Researcher: Which surface does this 66-residue minibinder cover on its target, a catechol 2,3-dioxygenase-like lactoylglutathione lyase family enzyme from Actinomycetes?

Target sequence: MKLMFLYQPVTDLEATVAFYRDELGLDESWREGKTTAAFRLPGTEIELMLDTPPDDGPEWRAGGFFAVDSVEAFVAEHPNITWVGEIIDVPGGKSATFQDPAGNTVHLMDQSAPEPTD

Starting binder: MVKIFKLGDDYIVANSKGEYYQIDDDKLALEARRNGDISVLKKEKEPSRFYKPIFLALVHQWIKEQ

Backbone model:
């Protein structure tokens, strides 16, 4: 498992962006529309993703986004841990989410979907 | 630079500025990657918000690696 992003859902994106920018002095890295912003974290290449989840969809809980070689293989190797929902198809691969024994959420992602070739 | 993310029968085609379109034509996706230019593509669909945080993580990790 390789940590790629820290994910934090937010209810007021602009207020939370102002907190990280103005109170903590962090640099904003990128934005997506009105729903998502990312901040650089000093001392690491890992970024913090702040995201406003949709009203009508599954809630992505706070947690790390971890890259693995294969989500399907990881799920098959760990049948007895607490999986949240099913493996889902995402752009470029698959994702799955589990909880540790304390109930903290861990998100997995891979790039198992091959790009088209000529 | 352009990257293609396969999603079922569709493709999301992204550039290094973080712009992207979802299309259903692999030949157009390959042409955009070959040319390094997505500006001629037209938006057919908006990617689902259910997996959008994971997609944003993938595309922005790819941008940093360029």
């Amino acid at each position: 498992m390789k940590l790629m992003f820290l994910y934090q859902p937010v209810t007021d994106l602009e207020a939370t962006v102002a907190f990280y920018r103005d109170e903590l002095g962090l640099d904003e890295s990128w934005r997506e529309g009105k729903t998502t912003a990312a901040f650089r974290l000093p001392g690491t290449e890992i970024e913090l993703m702040l995201d406003t989840p949709p009203d009508d969809g599954p809630e992505w809980r706070a947690g790390g986004f971890f890259a693995v070689d294969s989500v399907e293989a990881f799920v098959a190797e760990h049948p007895n841990i607490t999986w949240v929902g099913e493996i889902i198809d995402v752009p470029g691969g698959k994702s799955a989410t589990f909880q540790d024994p304390a109930g903290n959420t861990v998100h997995l992602m891979d790039q198992s979907a091959p790009e088209p070739t000529d | 630079m352009v990257k293609i993310f396969k999603l079922g029968d569709d493709y999301i085609v992204a550039n290094s500025k973080g712009e992207y379109y979802q299309i259903d034509d692999d030949k157009l996706a390959l042409e955009a990657r070959r040319n390094g230019d997505i500006s001629v593509l037209k938006k057919e669909k908006e990617p689902s918000r259910f997996y959008k945080p994971i997609f944003l993580a993938l595309v922005h990790q790819w941008i940093k690696e360029q």

Modeller: It covers a largely hydrophobic sheet and the loops around it. The binder's third helix lies across target F5, Y7, W60, F65 and M109, flanked by target W30 and E32. Its first strand pairs with the backbone of target G92, beside P91, and its first helix meets the target's acidic tail, E115 to D118. All structures and binding outcomes here are computed predictions, not measurements.

Researcher: With the starting design as the incumbent, what does L7A/F50L do?

Modeller: Predicted binding is about the same. In the first strand, binder L7 touches target D89, V90 and P91, while alanine reaches only P91. In the third helix, leucine keeps binder F50's contact with target P58 and its backbone hydrogen bond to target W60. Neither substitution is kept.

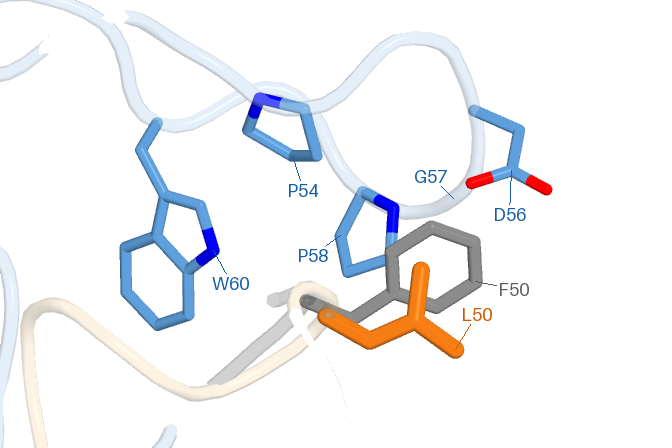
Binder F50L, with the old side chain in gray, the new one in orange, and target P54, D56, G57, P58 and W60 in blue. The close-ups each come from a single predicted structure, whose polar contacts are dashed; the text follows the consensus of the predictions, so the two can differ.

Researcher: What about H60M, farther along the third helix?

Modeller: It ties with the incumbent in silico and is set aside. Methionine rests against target W30 as histidine does, and binder P53 gains a contact with target F5. That tryptophan apparently accepts either neighbor.

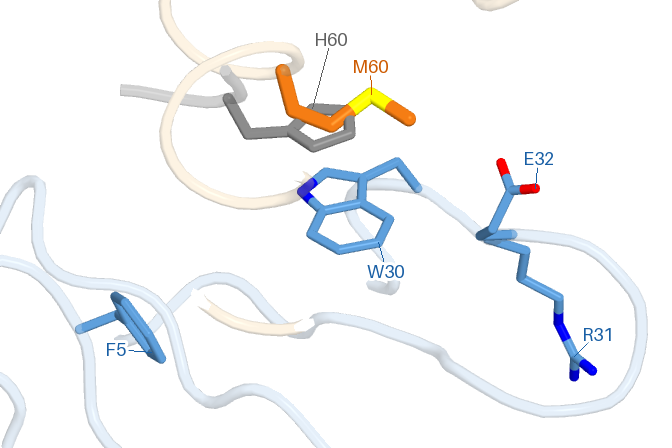
Binder H60M beside target F5, W30, R31 and E32.

Researcher: And Y51W/H60V?

Modeller: Predicted binding hardly moves, so the incumbent stays. Tryptophan covers target V90 and P91 just as binder Y51 does, and valine takes over the histidine's contact with target W30. Binder P53 loses touch with target W60. The larger ring finds no new partner.

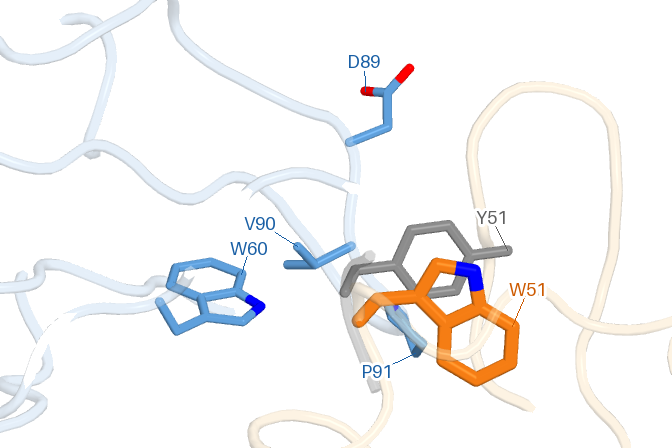
Binder Y51W with target W60, D89, V90 and P91.

Researcher: How does F50L fare alone?

Modeller: It matches the incumbent in silico and is not adopted. The contact with target P58 and the backbone bond to target W60 both persist, suggesting that leucine can stand in for the ring in this background.

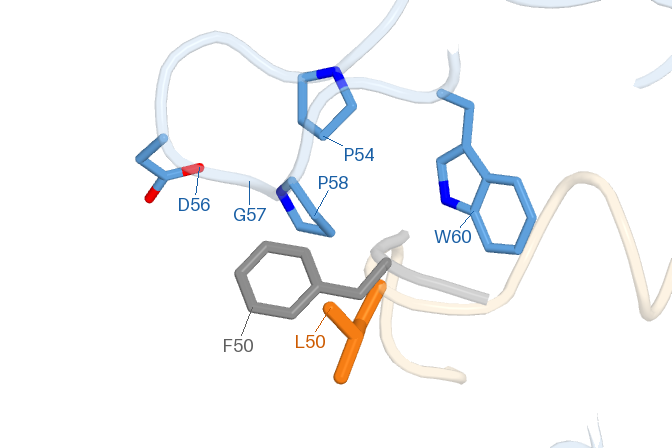
Binder F50L near target P54, P58 and W60.

Researcher: What happens with K52E/F55N, both in the third helix?

Modeller: Predicted binding is essentially unchanged, and the incumbent stands. Reversing binder K52's charge removes its salt bridge to target E32 and leaves no stable contact, so that bridge seems dispensable here. Asparagine meets target P91 as the phenylalanine does, and binder L58 now touches that proline too.

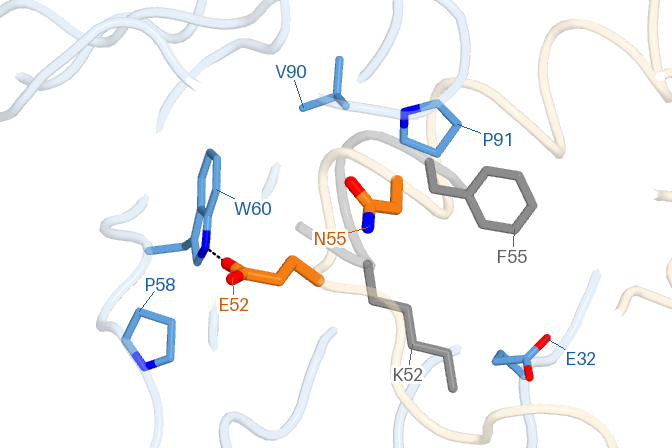
Binder K52E/F55N with target E32, P58, W60, V90 and P91.

Researcher: And the pairing Y51A/F55N?

Modeller: This mutant underperforms in silico and is dropped. Binder Y51 spans target V90 and P91, whereas alanine touches only V90. Binder N55 and L58 again meet target P91. Since F55N is tolerated alongside K52E, losing the tyrosine, or both rings together, probably leaves this hydrophobic patch too thinly covered.

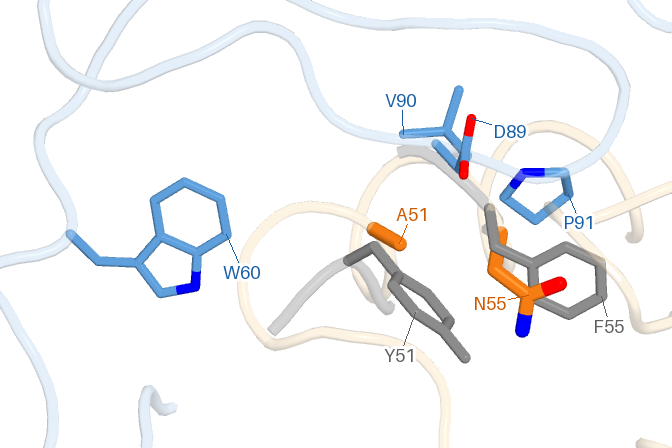
Binder Y51A/F55N beside target W60, D89, V90 and P91.

Researcher: What does L7K/K64R give?

Modeller: It comes out level in silico, and neither substitution is retained. Lysine keeps binder L7's contacts with target V90 and P91, plausibly through its hydrocarbon stem, but loses target D89. Near the end of the third helix, arginine trades binder K64's hydrogen bond to the backbone of target E45 for a salt bridge with target E47.

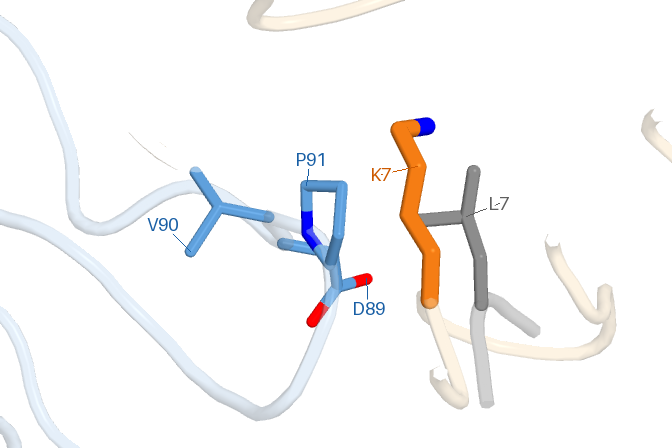
Binder L7K next to target D89, V90 and P91.

Researcher: What about F55L?

Modeller: Predicted binding is stronger, and this mutant becomes the incumbent. Leucine sits against target P91 as phenylalanine does, while binder P53 gains target F5 and binder L58 gains target P91. A smaller hydrophobic side chain may let the helix settle better, but both added contacts also appear in mutants that bring no gain, so they do not explain the result alone.

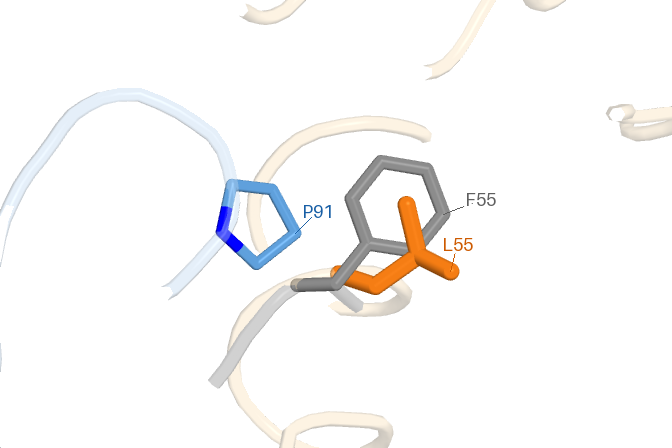
Binder F55L beside target P91.

Researcher: On that background, how does F50K/L56Y do?

Modeller: It outperforms the incumbent in silico, and both substitutions carry forward. Lysine gives up binder F50's contact with target P58 but keeps the backbone bond to target W60. In mid-helix, tyrosine meets the same target residues as leucine: W30, E32 and T36. Binder H60 gains a hydrogen bond to target E32 and binder K64 one to target S29, while binder R49 loses its bond to the backbone of target T52. A ring with a hydroxyl may suit this partly aromatic, partly polar patch, though neither substitution is tested alone.

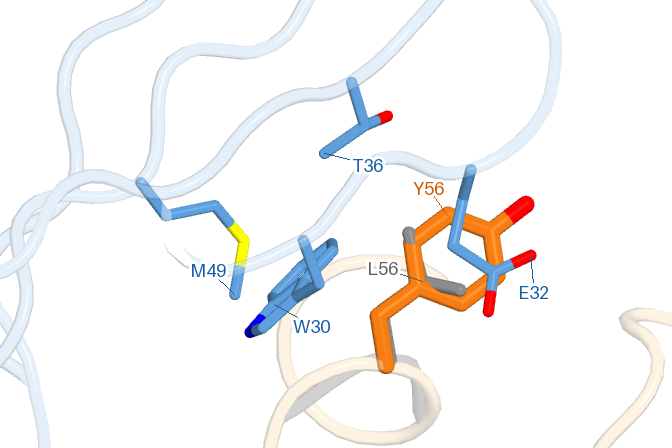
Binder L56Y among target W30, E32, T36 and M49.

Researcher: What is the effect of L55V/K64R?

Modeller: Predicted binding is far weaker, so the incumbent holds. Valine still touches target P91, and arginine keeps the lysine's salt bridge to target E47 but not its hydrogen bond to target S29. Binder Y20 also loses target E32, and binder R34 loses target D118. Valine's branching near the backbone suits helices poorly and might shift the binder, but the arginine may share the blame.

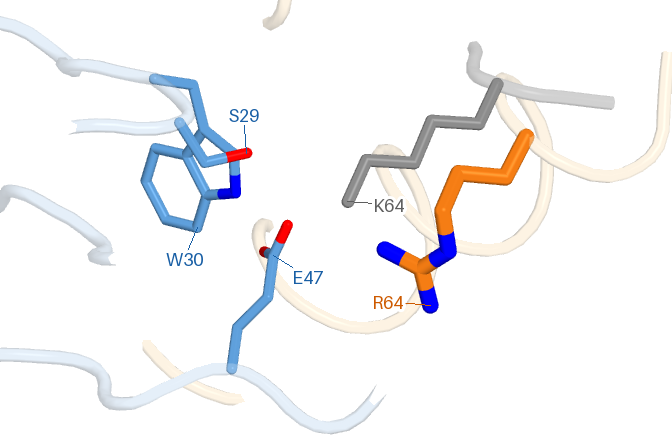
Binder K64R with target S29, W30 and E47.

Researcher: And K50M/Y56P?

Modeller: It underperforms by a wide margin in silico and is discarded. Methionine adds a contact with target P58 that lysine lacks. Proline keeps the tyrosine's contacts with target W30 and E32 but loses T36, and binder H60 lets go of target E32. Proline has no amide hydrogen to donate in mid-helix, so distortion is a likely cause, although this pair cannot prove it.

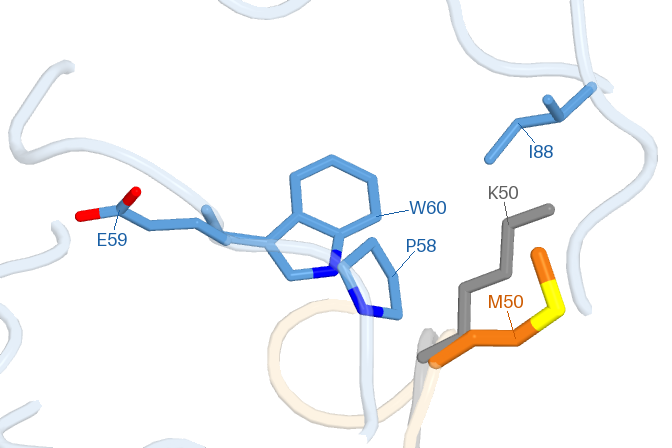
Binder K50M near target P58, E59, W60 and I88.

Researcher: How does P53I/K64Y compare?

Modeller: Predicted binding is much weaker, and neither substitution stays. Binder P53, early in the third helix, nestles against target F5, Y7 and W60. Isoleucine additionally reaches target M49 and D51, but binder K50 loses its backbone bond to target W60. Tyrosine forfeits binder K64's links to target S29 and E47 and only grazes target E45. Either crowding or the lost polar bonds could be responsible.

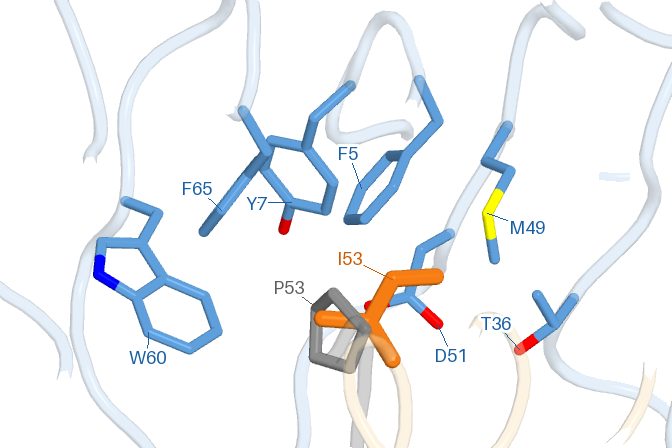
Binder P53I among target F5, Y7, M49, D51 and W60.

Researcher: What about R34Y/P53T?

Modeller: This mutant underperforms heavily in silico and is left behind. In the first helix, tyrosine loses binder R34's salt bridge to target D118 and finds no lasting partner. Threonine keeps target Y7 and W60, loses target F5 and hydrogen bonds to target D51. Binder K50's backbone bond to target W60 disappears again, hinting that the proline helps position this end of the helix, but the two substitutions cannot be separated.

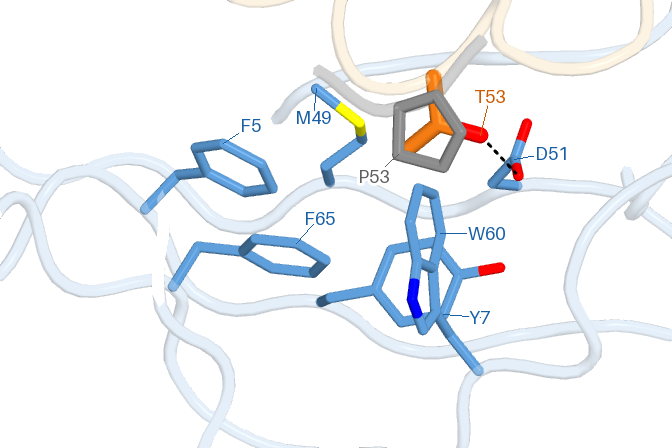
Binder P53T with target F5, Y7, D51 and W60.

Researcher: And P53W by itself?

Modeller: Predicted binding is weaker, so the proline stays. Tryptophan retains the proline's partners and adds target M49, D51 and F65. Meanwhile, binder I54 loses target F65 and M109, and binder L58 also loses target M109. The bulky ring seems to make its own contacts at the expense of the helix's overall fit.

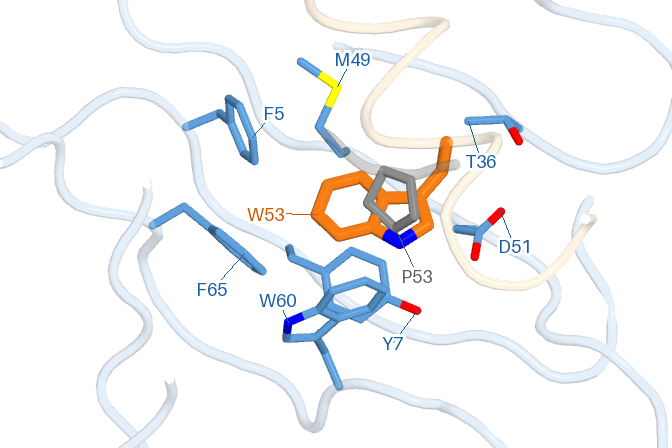
Binder P53W among target F5, Y7, M49, D51, W60 and F65.

Researcher: What does K3R/K50F do?

Modeller: It outperforms the incumbent in silico and takes its place. In the first strand, arginine preserves the lysine's salt bridge to target E115. The restored phenylalanine keeps the backbone bond to target W60 and, unlike lysine, lies against target P58, E59, W60 and I88. Binder R49 regains its bond to target T52, though binder P53 loses target F5 and binder I54 loses target M109. The ring's broader packing is a plausible reason, but the arginine may contribute.

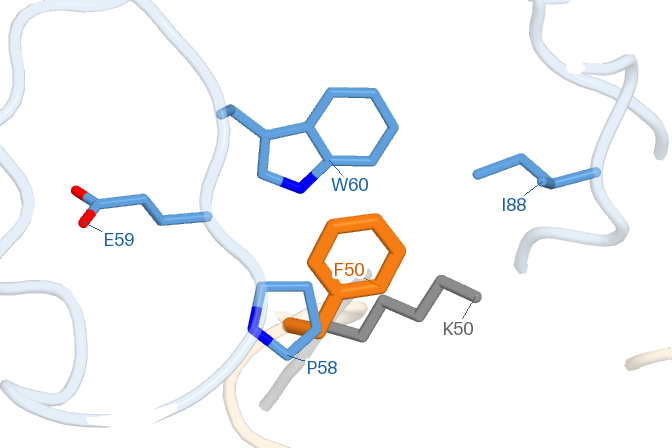
Binder K50F beside target P58, E59, W60 and I88.

Researcher: How does L7V/F50L fare from there?

Modeller: Predicted binding is far weaker, and the mutant is rejected. Valine keeps target V90 and P91 but loses D89. Leucine keeps target P58, I88 and the backbone bond but no longer presses against target E59 and W60, and binder R49 loses its bond to target T52. F50L is neutral in the starting design, so either the ring matters more in this background, or valine is costly, or both.

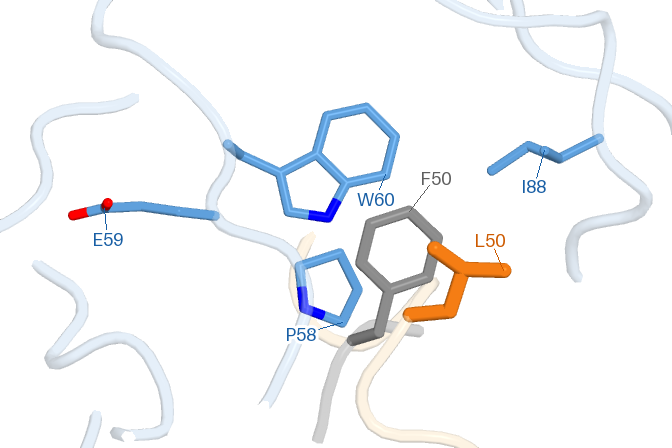
Binder F50L with target P58, E59, W60 and I88.

Researcher: Which design is best overall?

Modeller: The one carrying K3R/F55L/L56Y, with its original F50 restored. Its predicted binding is far stronger than the starting design's, and its interface is modelled with confidence.

Final binder: MVRIFKLGDDYIVANSKGEYYQIDDDKLALEARRNGDISVLKKEKEPSRFYKPILYALVHQWIKEQ

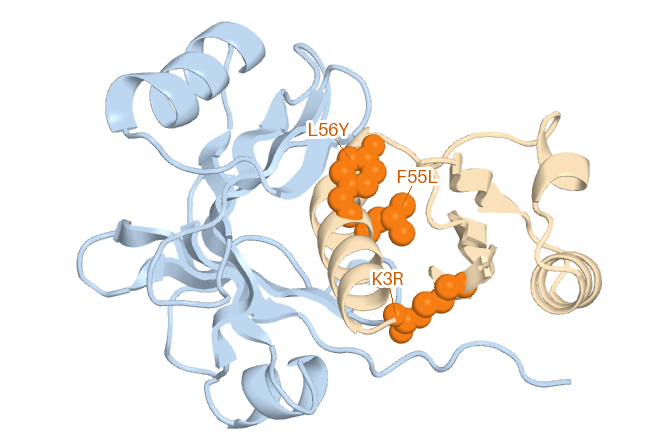
The whole final complex, with the target in pale blue, the binder in pale orange, and the K3R, F55L and L56Y side chains as orange spheres.

Researcher: What does this target want from a binder?

Modeller: The predictions favor a helix that fits closely over the hydrophobic sheet, with proline at binder position 53 and nonpolar I54, A57 and L58 alongside. Against target V90 and P91, they favor an aromatic residue at binder position 51 and leucine at 55, the only substitution that helps in isolation. Phenylalanine at binder position 50, by the target's W60 loop, and tyrosine at 56, by target W30 and E32, each belong to a favored pair.

Around that core, the best model keeps binder K6's backbone bond to target G92 and sets basic side chains against acidic ones: binder R3 and R33 with target E115, binder R34 with target D118, and binder K64 with target E47.

The predictions argue against replacing binder P53, even with a residue that touches more of the target. Less directly, through paired substitutions, they caution against proline at binder position 56, valine at 55, removing the rings at 51 and 55 together, tyrosine at 34 or 64, and trimming 7 and 50 together in the final design.